A binder for this site on an ABM domain-containing protein from Gammaproteobacteria had to cover a nonpolar patch of alanine, proline, leucine and isoleucine while accommodating the threonines, glutamines and glutamates around it. All structures and outcomes described here were predicted by a model, and none was checked by experiment.

Target sequence: MEQVIEMVSFKLIEGTSAQTYIAASEQSQAFVASQPGFLYRSLSHDAASDSWTDVVYWQDMEAAKKAGEQFKSHADCQPLMALIEPNSVDMRHQLIKMSSCNS

Starting minibinder: GVDLQALSDKELQKYMVRELAKALKKVIKELKEAGESKEEIERELEKVLVTFIGTAWMTLLKRYPNDPKKGYKEAKKLIKKLYKTHAKVKEEV

Each design was made from, and compared with, the parent sequence, meaning the best one up to that point.

## Design 1: positions 46, 58 and 79

The binder received lysine in place of Glu46, glycine in place of Met58 and lysine in place of Ile79. On helix 2, Glu46 had hydrogen-bonded to target Thr20 and Met58 had rested against target Ala75 and Gln78, while Ile79 on helix 3 had grazed target Ala82. The design ranked far worse. It yielded no reliable binding pose, and neither the new charges nor the helix-weakening glycine could be blamed individually.

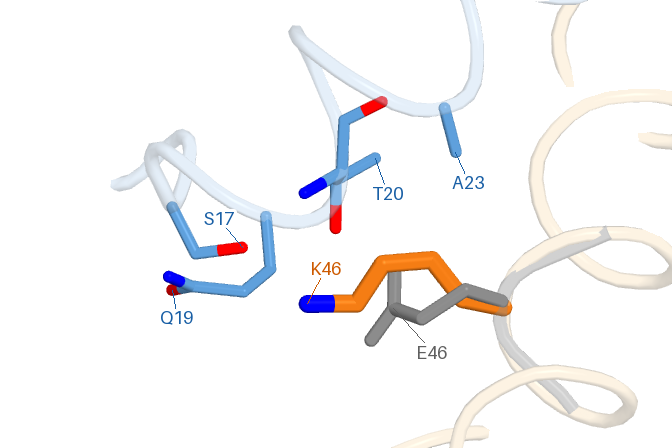
Lysine (orange) in place of Glu46 (gray), laid onto the parent's pose near target Gln19 and Thr20 (blue). Only one of the repeated predictions is pictured each time, with dashes for its possible hydrogen bonds; the text goes by what most predictions agree on, which may be fewer bonds.

## Design 2: positions 54, 65 and 66

Alanine went in place of Gly54, which had brushed target Gln78 and Pro79, with glycine in place of Pro65 and valine in place of Asn66 in a noncontacting loop. Binding became far less likely, by the model. No convincing complex emerged, perhaps because the added methyl crowded the target or the altered loop unsettled the fold.

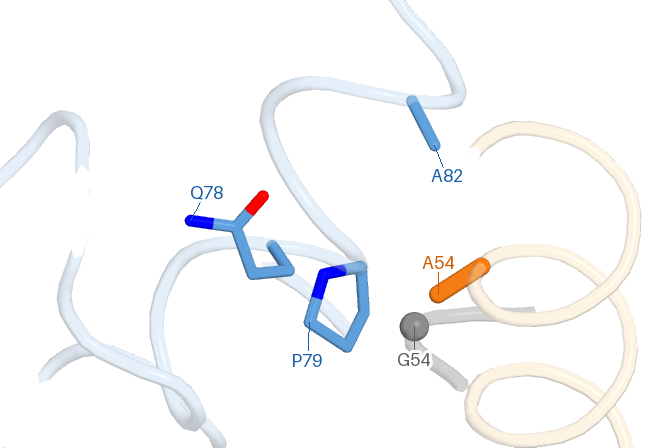
Alanine in place of Gly54, with target Gln78, Pro79 and Ala82.

## Design 3: position 61

Arginine was put in place of Leu61, a helix 2 residue without lasting target contact. This ranked better and became the parent sequence. Arg61 made no lasting contact in this structure either, but binder Trp57 gained a hydrogen bond to target Gln78, so the benefit may have been indirect.

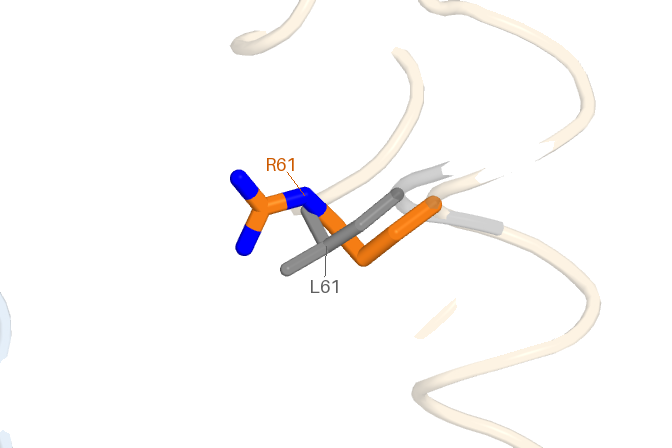
Arginine in place of Leu61, with no target residue near enough to draw.

## Design 4: position 83

Serine went in place of Tyr83, which had reached from helix 3 to lie against target Thr16 and Thr20, hydrogen-bonding to the latter. The change was predicted to be strongly beneficial and was kept. Ser83 had no stable partner, yet binder Leu49 now met target Thr20, and binder Lys76 and Lys80 formed salt bridges to target Glu85 and Glu14, respectively. The bulky ring had probably kept the helices from settling against the target.

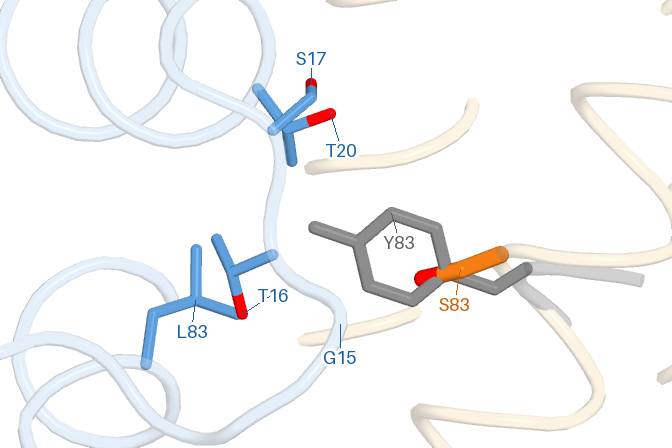
Serine in place of Tyr83, with target Gly15, Thr16 and Thr20.

## Design 5: positions 46, 76 and 80

This design had threonine in place of Glu46, a partner of target Gln19 and Thr20, and arginine in place of both salt-bridging lysines, Lys76 and Lys80. It ranked worse. Thr46 touched target Thr20 without hydrogen bonding, Arg76 bonded to the backbone of target Ile84, and Arg80 disengaged. Losing the salt bridges may have contributed, as keeping the charge did not preserve the pairing.

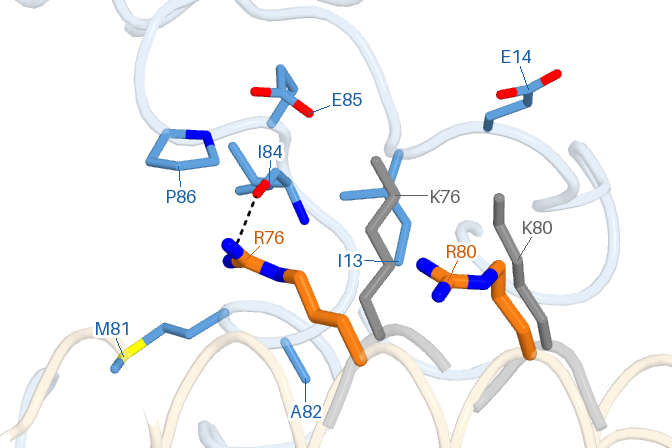
Arginine in place of Lys76 and Lys80, with target Ile13, Glu14, Ile84 and Glu85.

## Design 6: position 53

Leucine stood in place of Ile53, which had sat against target Pro79 and Leu83 from helix 2. The model found this far less likely to bind. Leu53 kept target Leu83 but lost Pro79, although binder Ile79 picked up target Ala82. Since leucine and isoleucine are isomers, the patch apparently selected for shape as well as hydrophobicity.

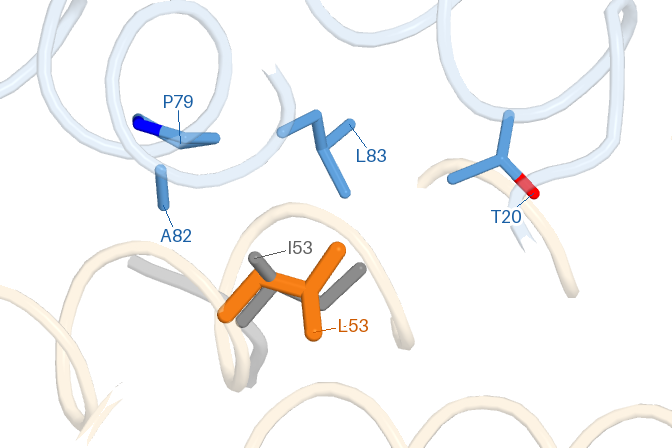
Leucine in place of Ile53, with target Pro79 and Leu83.

## Design 7: positions 46, 49 and 61

Helix 2 took leucine in place of Glu46, isoleucine in place of Leu49 and proline in place of Arg61. Glu46 and Leu49 had both met target Thr20, and Arg61 by now hydrogen-bonded to target Gln78. The combination was predicted to be severely deleterious. The binder could not be placed reliably; helix-breaking proline was a plausible cause, though not isolated.

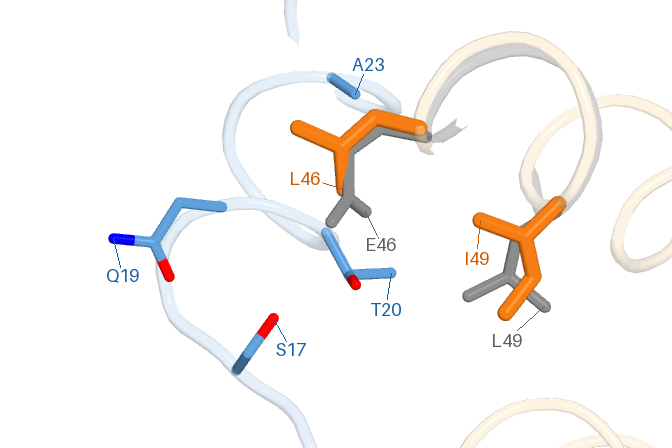
Leucine in place of Glu46 and isoleucine in place of Leu49, with target Gln19 and Thr20.

## Design 8: position 17

Serine went in place of Val17 on helix 1, outside the interface. The ranking hardly moved, and the parent sequence stayed. Ser17 also left the target alone, which likely explained the indifference.

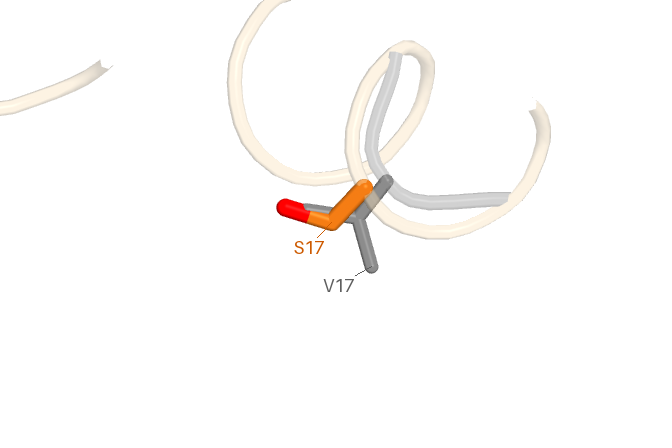
Serine in place of Val17, with no target residue in range.

## Design 9: position 46

Arginine was tried in place of Glu46, which had touched target Gln19 and hydrogen-bonded to the side chain and backbone of target Thr20. It ranked far worse. Arg46 retained only Gln19, and binder Leu49 also lost Thr20, suggesting that a long, positive side chain disturbed the seating of helix 2.

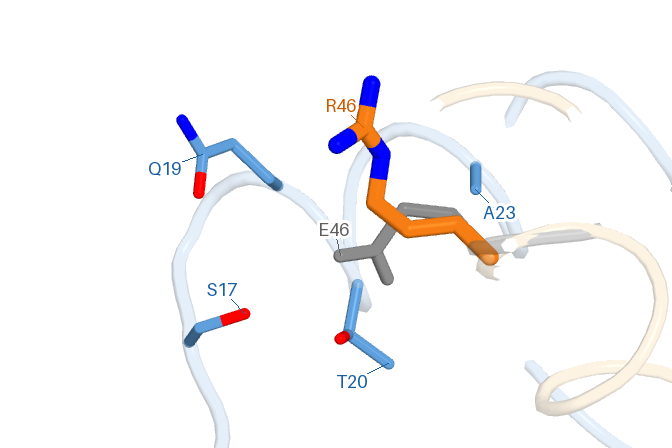
Arginine in place of Glu46, with target Gln19, Thr20 and Ala23.

## Design 10: position 27

Alanine went in place of Val27, a helix 1 residue with no regular target partner. The change was predicted to be neutral and was not retained. Ala27 likewise stayed clear of the target, and the fold seemingly tolerated its smaller size.

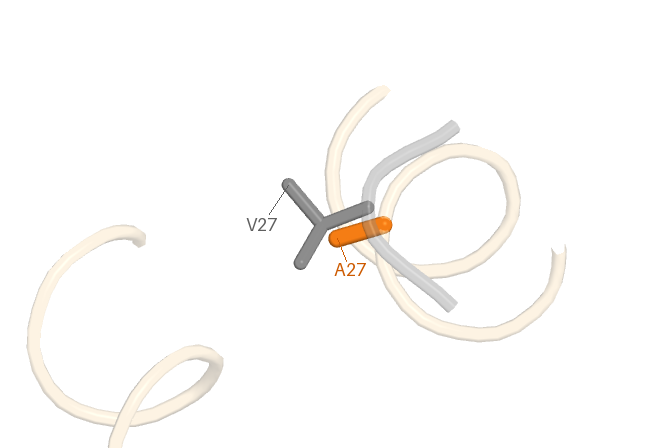
Alanine in place of Val27, with no target residue close enough to show.

## Design 11: positions 46, 57 and 83

The changes were alanine in place of Glu46, alanine in place of Trp57 and leucine in place of Ser83. Glu46 had engaged target Gln19 and Thr20, Trp57 had engaged target Gln78 and Ala82, and Ser83 had been unpartnered. The design ranked better and became the parent sequence.

Ala46 still touched target Gln19, Ala57 only skimmed target Ala82, and binder Met58 regained target Ala75, lost in design 4. The new leucine nestled against target Ile13, Gly15 and Thr16. This packing may have outweighed the lost hydrogen bonds, but no single change could be credited.

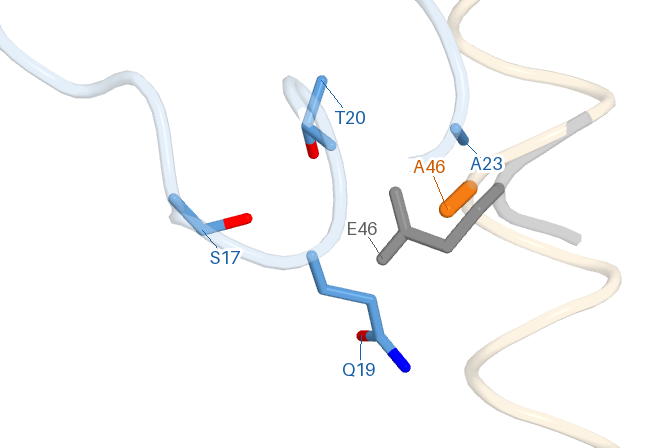
Alanine in place of Glu46, with target Gln19 and Thr20.

## Design 12: positions 53, 76 and 83

Tyrosine went in place of both Ile53 and Lys76, and asparagine in place of binder Leu83. Ile53 had covered target Pro79 and Leu83, while the other two had shared target Ile13, with Lys76 also pairing with target Glu85. By the model, binding was less likely. Tyr53 added target Thr20, Tyr76 hydrogen-bonded to target Glu85, and Asn83 bonded to target Thr16 and the Glu14 backbone. These gains perhaps failed to repay the lost salt bridge and the separation of binder Leu49 and Val50 from target Thr20 and Gln27, respectively.

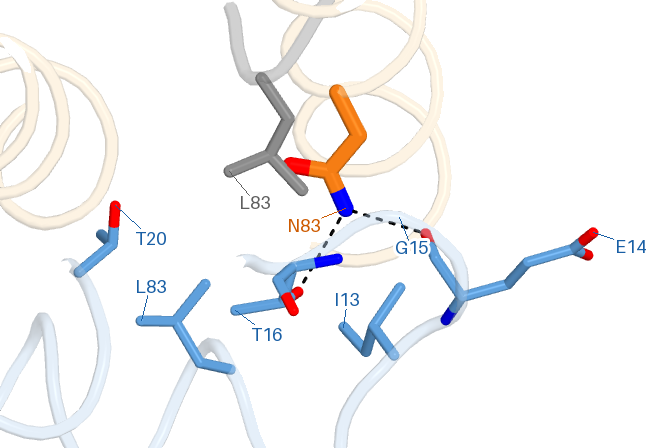
Asparagine in place of binder Leu83, with target Glu14, Gly15 and Thr16.

## Design 13: positions 42, 53 and 79

This design carried leucine in place of Glu42, tryptophan in place of Ile53 and methionine in place of Ile79. On the target, the old residues had respectively grazed Gln19, covered Pro79 and Leu83, and touched Ile13. It ranked far worse. No dependable pose was found; tryptophan may have been too large, though the other changes could have contributed.

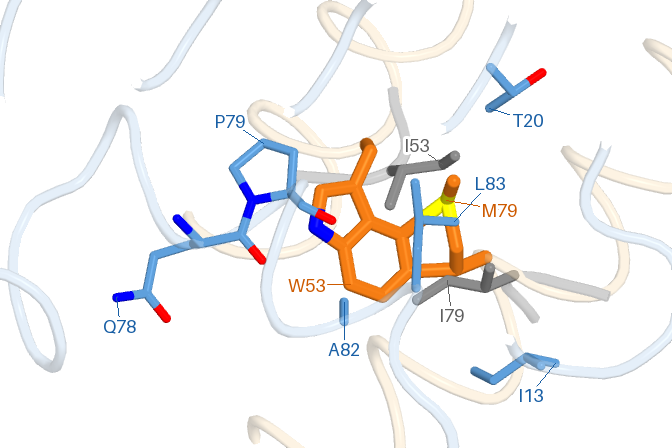
Tryptophan in place of Ile53 and methionine in place of Ile79, with target Ile13, Pro79 and Leu83.

## Design 14: position 39

Aspartate stood in place of Glu39, which had just reached target Gln19 from helix 2. Predicted binding was about as likely as before, so the parent sequence remained. Asp39 kept the charge and the faint contact, which probably mattered little.

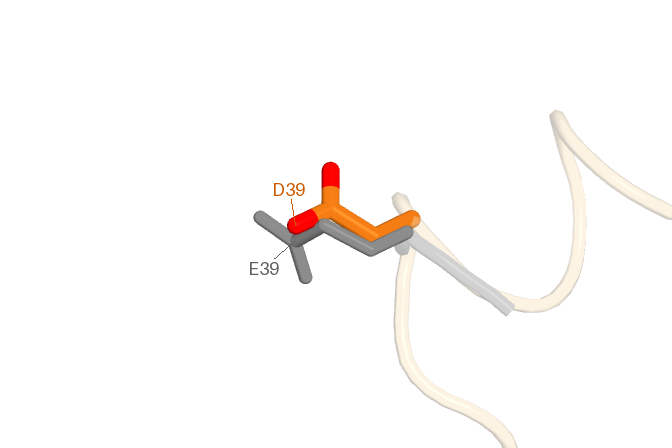
Aspartate in place of Glu39, with no target residue near enough to draw.

## Design 15: position 43

Histidine went in place of Arg43, another helix 2 residue at the fringe of target Gln19. It ranked about level and was not adopted. His43 brushed target Gln19 and Glu26, apparently too lightly to matter.

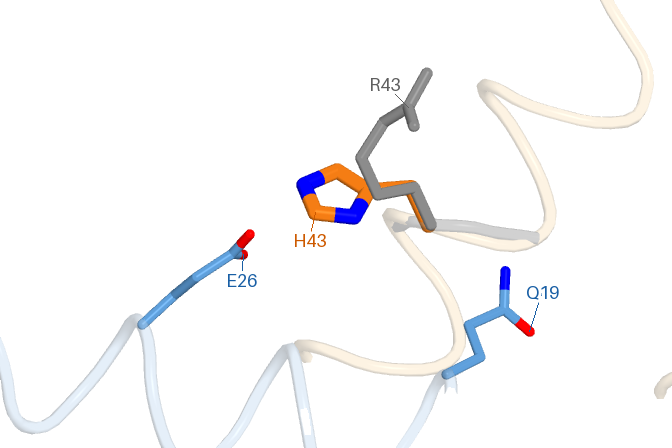
Histidine in place of Arg43, with target Gln19 and Glu26.

## Design 16: position 58

Glutamate was put in place of Met58, which had leaned on target Ala75 and Gln78. The prediction was neutral, and methionine stayed. Glu58 held no persistent contact, implying that this packing was dispensable.

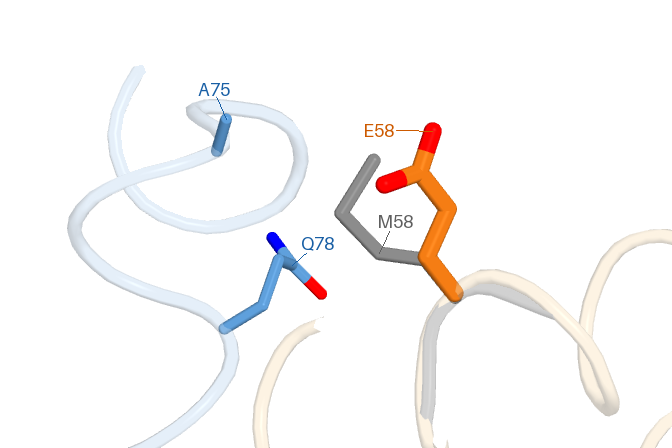
Glutamate in place of Met58, with target Ala75 and Gln78.

## Design 17: position 53

Lysine went in place of Ile53, the partner of target Pro79 and Leu83. The change was predicted to be highly deleterious. The model gave no trustworthy pose, consistent with the cost of burying a charge against nonpolar side chains.

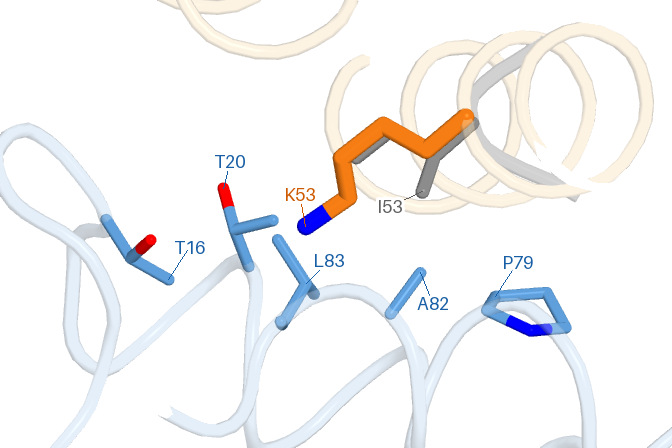
Lysine in place of Ile53, laid onto the parent's pose near target Pro79 and Leu83.

## Design 18: position 79

Arginine stood in place of Ile79, which had rested on target Ile13. The design ranked far worse. Arg79 kept that contact and hydrogen-bonded to the backbone of target Ala82, but binder Lys76 lost both target Ile13 and its salt bridge to Glu85. The arginine probably displaced or repelled its positive neighbor.

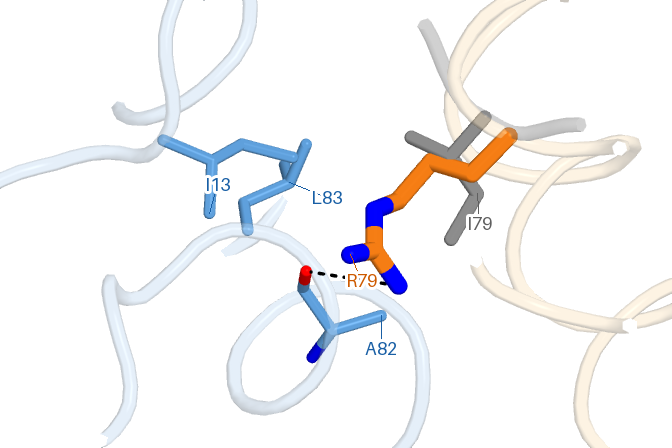
Arginine in place of Ile79, with target Ile13, Ala82 and Leu83.

## What the predictions favored

Design 11 was the best overall and ranked far better than the start. It carried alanine in place of Glu46 and Trp57, arginine in place of Leu61 and leucine in place of Tyr83.

Final sequence: GVDLQALSDKELQKYMVRELAKALKKVIKELKEAGESKEEIERELAKVLVTFIGTAAMTLRKRYPNDPKKGYKEAKKLIKKLLKTHAKVKEEV

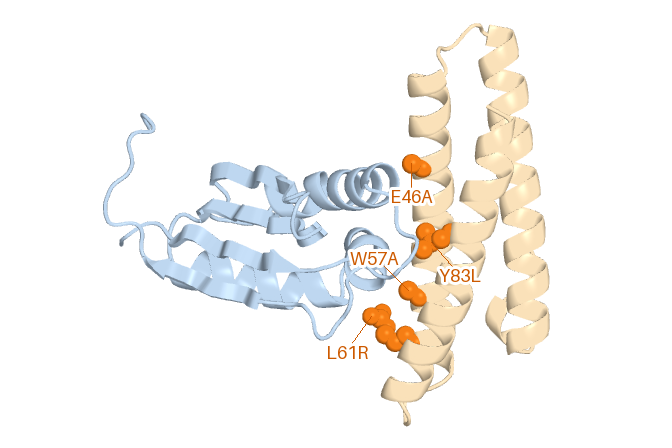
The final complex, with the target pale blue, the binder pale orange and side chains that differ from the start as orange spheres.

The predictions favored an aliphatic face on helices 2 and 3. Binder Ile53 fitted target Pro79 and Leu83, and every design that replaced it ranked lower. Beside it, binder Leu49 met target Thr20, and binder Val50 covered target Ala23, Ala24, Gln27 and Pro79. Binder Ile79 and Leu83 lay against the target loop around Ile13. At the polar rim, binder Lys76 and Lys80 paired with target Glu85 and Glu14, while binder Arg61 and Lys90 hydrogen-bonded to target Gln78 and Gln19.

On the binder, the model disfavored tyrosine at 83, arginine at 46 or 79, and lysine or even leucine at 53. It accepted alanine at 46 and 57 alongside leucine at 83, and was indifferent to the single changes at 17, 27, 39, 43 and 58. Designs that gained a hydrogen bond while losing an existing salt bridge were predicted to be less likely to bind.